The target was the H/ACA RNA-protein complex protein Gar1 from Sulfolobaceae.

Target sequence: MTRSRLIELGTYEKKTLKNKYLIKANKNDYVHLNPIGKIIIDEQGKRVAKVIDVIGNINEPYILAYPLTEDEPKTKLYLEITNRESKKRRNRR

Starting nanobody (VHH), numbered sequentially along the chain: QVKLQQSGGGLVQPGGSLRLSCAASESLFDVLAMGWYRQAPGNQRELVATIIDDGTTFYADSVKGRFTISRDNAKNTVYLQMNNLEPGDTAVYYCNLLDLESPINRGSYWGQGTQVTVSS

Predicted complex (target, then binder):
């Protein structure tokens, strides 16, 4: 049903004082990916977090994320990109 | 609703120092992150420095070793100490505050901007 693409994001670093995840992300231009608000997936396909913001610097980016699980992520993490145009076309038919 | 009031900019010679201030209208207790961005004419706004709730700091490569972000929770104020200023640091500097309005929604608040000009 839902079509999506997974892009390798990085790994969990720590939990912040306000109980958010800090994720060390791969070196990417996250502005062009529009990551804020997108879902983070672990290697088992579980939705584990939602992007709040991208911080750090362009060569060492970090992601602040809202946890969607009680346990901290233990695997490599991926950003889920959902294709909204396919859903719109399907609804018209 | 958080309001941010900036101060401390100005004109300085290369090698000089400035300290930018950004005072918040509300307690910083619930703030997840605060930061400084800058924008030179014709460029995109770029992240300069960030401090998060546990005191961890992040800096753009171009300012590492010269700029220091800090905060004073008693004064609800974040600072940017800028040393060894260069002409390339000329920009409008904006402070930013990331607050959580609900468990999953972010609130992003910006100061009015402070001009920093570095020229001989």
């Amino acid at each position: 049903m839902t079509r999506s693409r997974l892009i390798e994001l990085g790994t969990y670093e720590k939990k912040t004082l306000k109980n958010k995840y800090l994720i060390k992300a791969n070196k990417n231009d996250y502005v062009h990916l529009n990551p804020i608000g997108k879902i983070i997936i672990d290697e088992q396909g579980k939705r584990v977090a939602k992007v709040i913001d991208v911080i750090g610097n362009i060569n060492e980016p970090y992601i602040l994320a809202y946890p969607l699980t009680e346990d901290e992520p233990k695997t490599k993490l991926y950003l889920e990109i959902t294709n909204r145009e396919s859903k719109k076309r399907r609804n018209r038919r | 609703q958080v309001k941010l009031q900036q101060s401390g900019g100005g004109l300085v010679q290369p090698g000089g120092s400035l300290r930018l201030s950004c005072a918040a209208s509300e307690s910083l207790f619930d703030v997840l992150a605060m930061g400084w961005y800058r924008q030179a004419p014709g460029n995109q706004r770029e992240l300069v420095a960030t401090i998060i709730d546990d005191g961890t700091t992040f800096y753009a490569d171009s300012v590492k070793g010269r700029f220091t972000i800090s905060r004073d929770n008693a004064k609800n104020t974040v600072y940017l100490q800028m040393n060894n200023l260069e002409p390339g640091d000329t920009a409008v500097y904006y402070c930013n505050l990331l607050d959580l309005e609900s468990p999953i929604n972010r609130g992003s608040y910006w100061g009015q901007g402070t001009q920093v000009t570095v020229s001989s």

All structures and effects on binding described here were computed, not measured.

Round 1 applied D30Y+D53L+L98R to the starting nanobody, the first parent, and was predicted to be strongly deleterious. Binder D53, in CDR2, had hydrogen-bonded to target T16 and the backbone of L17 and K18, which a leucine side chain cannot do. In CDR3, L98 had rested against target I52 and D53, while D30 in CDR1 only grazed target K18. The variant could not be placed reliably on Gar1, and no single mutation could be blamed.

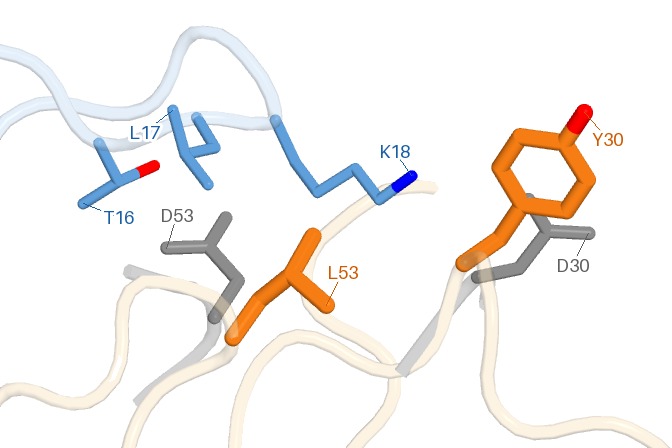
Binder D53L and D30Y near target T16, L17 and K18, with the variant overlaid on the parent's pose, old side chains in gray, new ones in orange and target residues in blue. Only one of the repeated predictions is pictured each time, with dashes for its possible hydrogen bonds; the text goes by what most predictions agree on, which may be fewer bonds.

Round 2 tested L32K, and predicted affinity fell sharply. This CDR1 leucine had nestled among target K20, I52 and L64. No dependable pose emerged with lysine, probably because it brought a positive charge into a greasy patch beside another lysine.

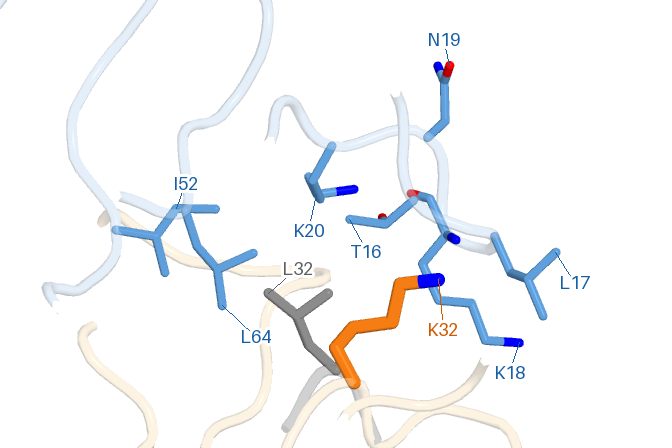
Binder L32K overlaid on the parent's pose, with target residues including K20, I52 and L64.

In round 3, D30S+D53E+I104L made the nanobody far less likely to bind, by the model. Binder D30 and the CDR3 residue I104 had touched the target only lightly, so suspicion fell on D53E. Glutamate keeps the charge, but its extra carbon may have pushed the carboxylate out of register with target T16, L17 and K18. With three mutations and no trustworthy pose, this remained an inference.

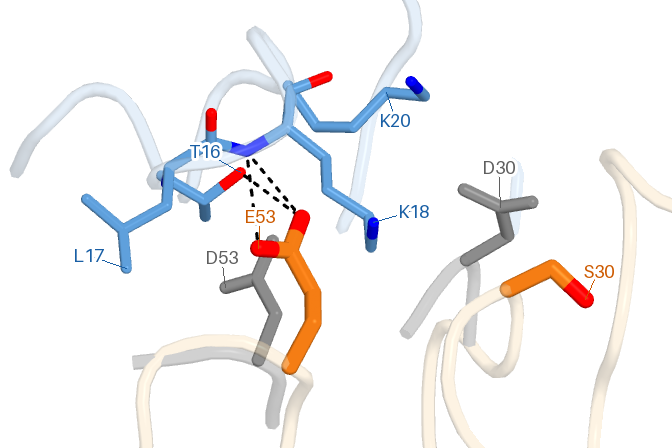
Binder D53E and D30S with target T16, L17, K18 and K20.

Round 4 introduced F58L, which was predicted to be highly deleterious. The CDR2 phenylalanine had lain against target L22, I55, G56 and Y62, and without it the model settled on no convincing complex. Leucine is also hydrophobic, so this patch seemed to need the size or flat face of the ring.

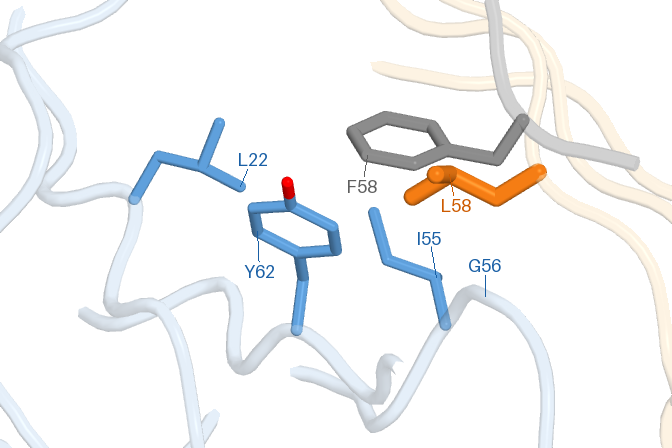
Binder F58L with target L22, I55, G56 and Y62.

D30F, in round 5, was predicted to be neutral. The new ring merely brushed target K18, as the aspartate had, suggesting that it found little to pack against. Binder L98 lost contact with target D53, and binder R106 with target I52, at no evident net cost. The parent was retained.

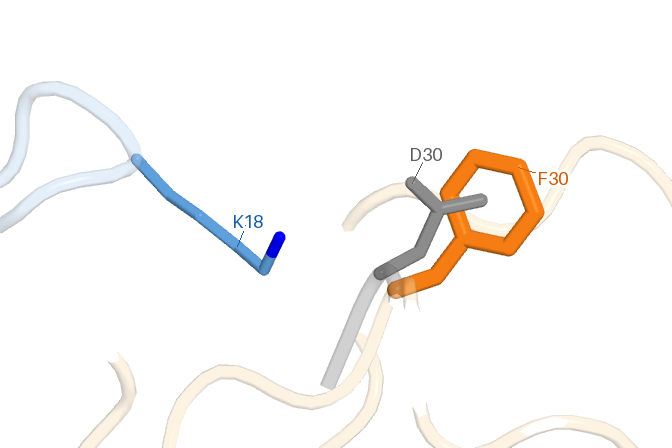
Binder D30F beside target K18.

Round 6 tried F29D, and predicted affinity was about the same. This CDR1 position hydrogen-bonded to target K18 through its backbone, and did so with either side chain. In CDR3, L100 gained contact with target I52 and E101 formed a salt bridge with target K20, while P103 and R106 lost contacts. These shifts may have cancelled out, and the mutation was not adopted.

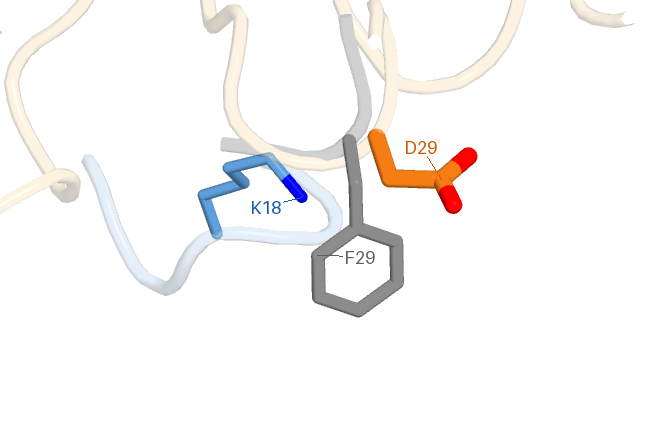
Binder F29D beside target K18.

Round 7 brought in I104E, which was predicted to be beneficial. The CDR3 isoleucine had skimmed target K50 and Y66, whereas the glutamate made no persistent contact. Nearby, binder L100 gained packing against target I52 and Y66, although framework K64 lost its salt bridge to target E60. The benefit may have been indirect, coming from a better-seated loop or from added negative charge near a lysine-rich surface. The I104E variant became the parent.

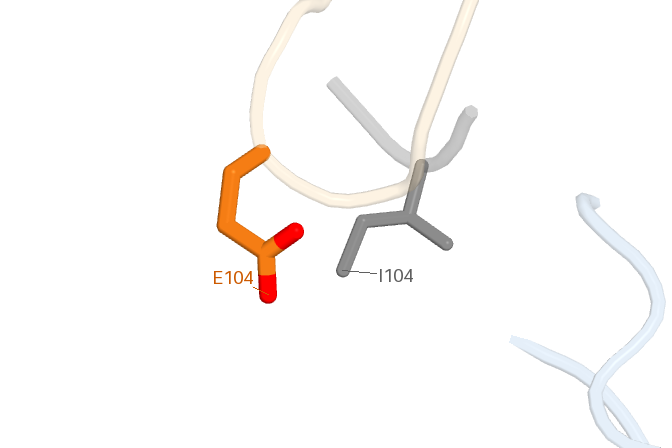
Binder I104E, with the earlier nanobody overlaid on the variant's pose and no target residue near enough to draw.

Round 8 added F29D to this parent, and predicted affinity was lower. The backbone hydrogen bond to target K18 survived and binder K64 regained its salt bridge, but binder L100 came away from target Y66. The contacts at position 29 did not explain the decline, though looser CDR3 packing may have contributed.

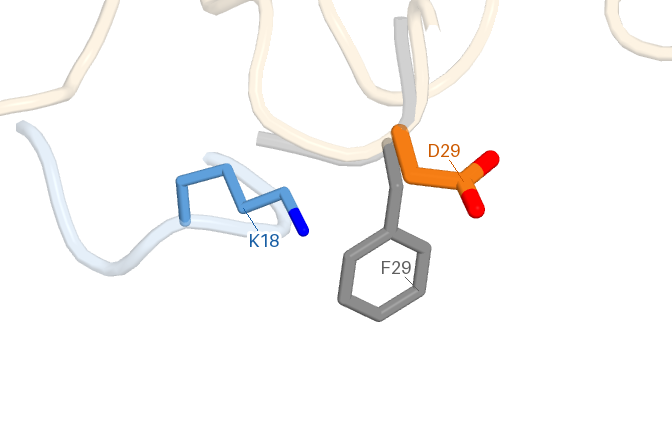
Binder F29D shown with target K18.

In round 9, F29D+T56S+R106F gave a nanobody that the model judged less likely to bind. D29 kept the backbone bond to target K18, and S56 in CDR2 kept the hydrogen bond to target K14. In CDR3, R106 had touched target I36, bonded to the backbone of I52 and formed a salt bridge with target D53, whereas phenylalanine only leaned on I52. Binder L98 and L100 also lost their hold on that isoleucine. Framework contacts gained with target R93 and E60 apparently did not compensate, but the cost could not be assigned to one mutation.

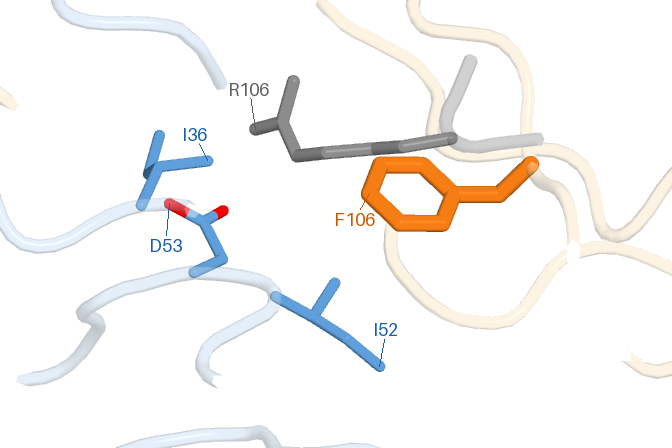
Binder R106F with target I36, I52 and D53.

Round 10 made the single binder mutation D53A, and predicted affinity was far lower. Alanine removed the carboxylate that had bonded to target T16 and the backbone of L17 and K18, and no reliable pose remained. Since alanine adds no bulk, the lost bonds were the likely cause. Disrupting them could also have accounted for rounds 1 and 3.

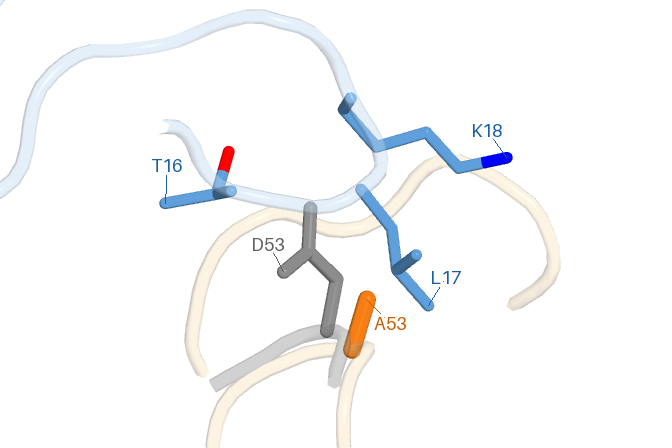
Binder D53A overlaid on the parent's pose, with target T16, L17 and K18.

D30E, in round 11, was predicted to be deleterious. In this parent, binder D30 formed a salt bridge with target K18, but glutamate made only glancing contact there, and binder L100 lost its packing on target Y66. The longer side chain seemed to position the same charge less well.

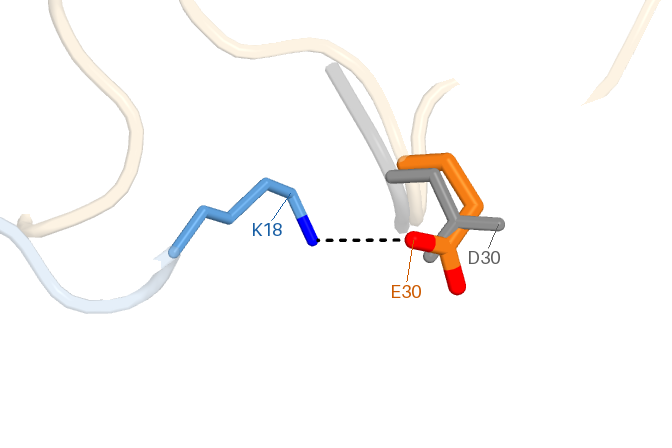
Binder D30E beside target K18.

Round 12 tested S102T, which lowered predicted affinity. The CDR3 serine had made no lasting contact, and threonine just reached target Y66. Meanwhile binder L100 separated from target K20 and Y66, and binder R106 lost its salt bridge with target D53. The branched side chain may have nudged the loop, costing its neighbours more than it gained itself.

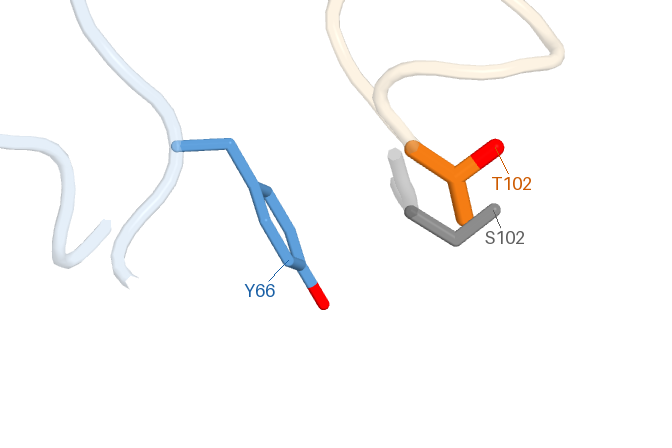
Binder S102T beside target Y66.

With D54M in round 13, the nanobody was much less likely to bind, according to the model. This CDR2 aspartate had formed a salt bridge with target K14 while resting on L17. Methionine could offer packing but no charge, and the variant had no well-defined pose, which pointed to the salt bridge as the important interaction.

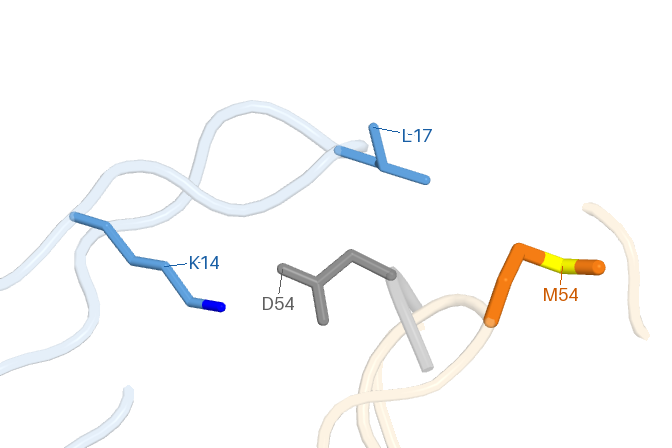
Binder D54M overlaid on the parent's pose, with target K14 and L17.

Round 14 combined A33K+L100F+R106F, and predicted affinity was higher. In CDR1, A33 had hardly reached target L64, whereas lysine formed a salt bridge with target D53. That aspartate had been the partner of binder R106, whose replacement made no stable contact, so K33 appeared to take over the pairing. F100 met the same target residues as the leucine, K20, I52 and Y66, perhaps covering them more fully with its ring.

Elsewhere, binder L32 gained contact with target K18 and binder S102 with target Y66, while binder L47 and L98 lost contact with target G56 and I52, respectively. The substitute salt bridge might explain why R106F was accommodated here, unlike in round 9, but none of the mutations was tested alone. All three passed into the new parent.

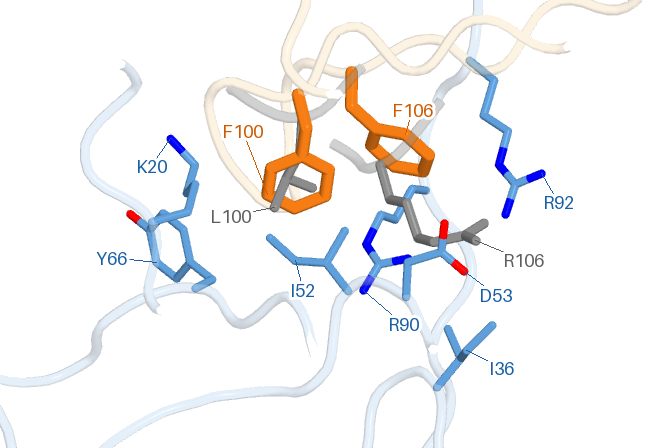
Binder L100F and R106F with target residues including K20, I36, I52, D53 and Y66.

Round 15 tried D54L, predicted to be severely deleterious. Leucine could not reproduce the aspartate's salt bridge to target K14, and the model again found no credible pose. Together with D54M, this suggested that a hydrophobic side chain near target L17 was no substitute for the charge pair.

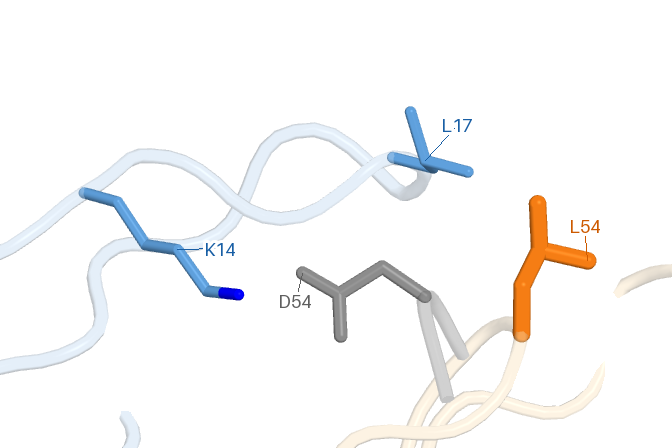
Binder D54L with target K14 and L17.

Round 16 returned to F29D, and the model rated the variant more likely to bind. Neither phenylalanine nor aspartate held a consistent target contact in this parent, so the contacts did not explain the gain. Long-range attraction to the basic target was possible, but any such effect depended on the rest of the nanobody, since the same mutation had been predicted neutral in round 6 and deleterious in round 8. This time it was kept.

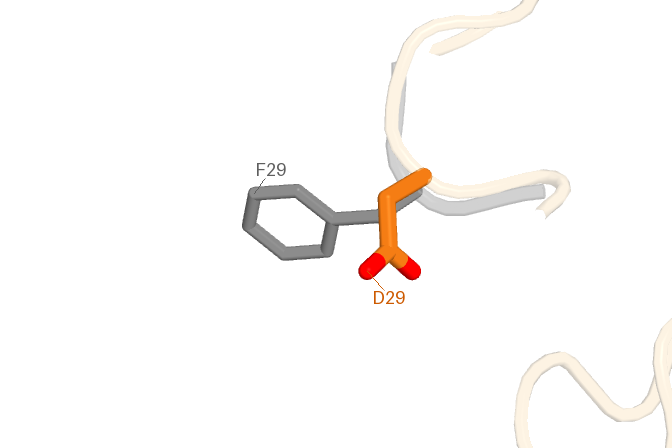
Binder F29D, with no target residue near enough to draw.

The best design overall was the round 16 variant, which carried F29D+A33K+L100F+I104E+R106F and had far higher predicted affinity than the starting nanobody, with a confidently modelled interface.

Final sequence: QVKLQQSGGGLVQPGGSLRLSCAASESLDDVLKMGWYRQAPGNQRELVATIIDDGTTFYADSVKGRFTISRDNAKNTVYLQMNNLEPGDTAVYYCNLLDFESPENFGSYWGQGTQVTVSS

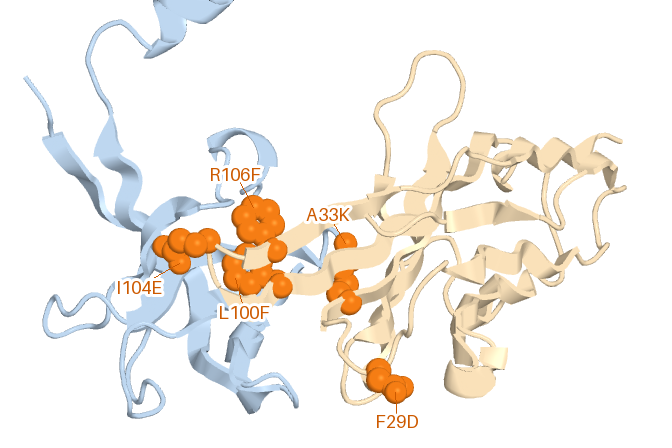
The whole final complex, with Gar1 in pale blue, the nanobody in pale orange and side chains that differ from the start as orange spheres.

Against Gar1, the predictions favored above all a conserved CDR2. Binder position 53 called for aspartate, to hydrogen-bond with target T16 and the backbone of L17 and K18. Position 54 called for a negative charge facing target K14, and position 58 for an aromatic ring over target L22, I55, G56 and Y62. In CDR1, the model preferred a hydrophobic L32 against target K20, I52 and L64. Binder L47 and T50 on target I55, and hydrogen bonds from binder T56, Y59 and D61, surrounded this core, although their individual importance was not tested.

The predicted gains came around that core. The favored combination placed a lysine at binder position 33 opposite target D53, a large hydrophobic side chain at 100 against target K20, I52 and Y66, and acidic residues off the contact surface at 104 and, in the final context only, at 29. The predictions argued against putting a positive charge at binder position 32, shrinking F58, replacing either CDR2 aspartate with a nonpolar residue, and assuming that conservative mutations such as D30E or S102T would be harmless.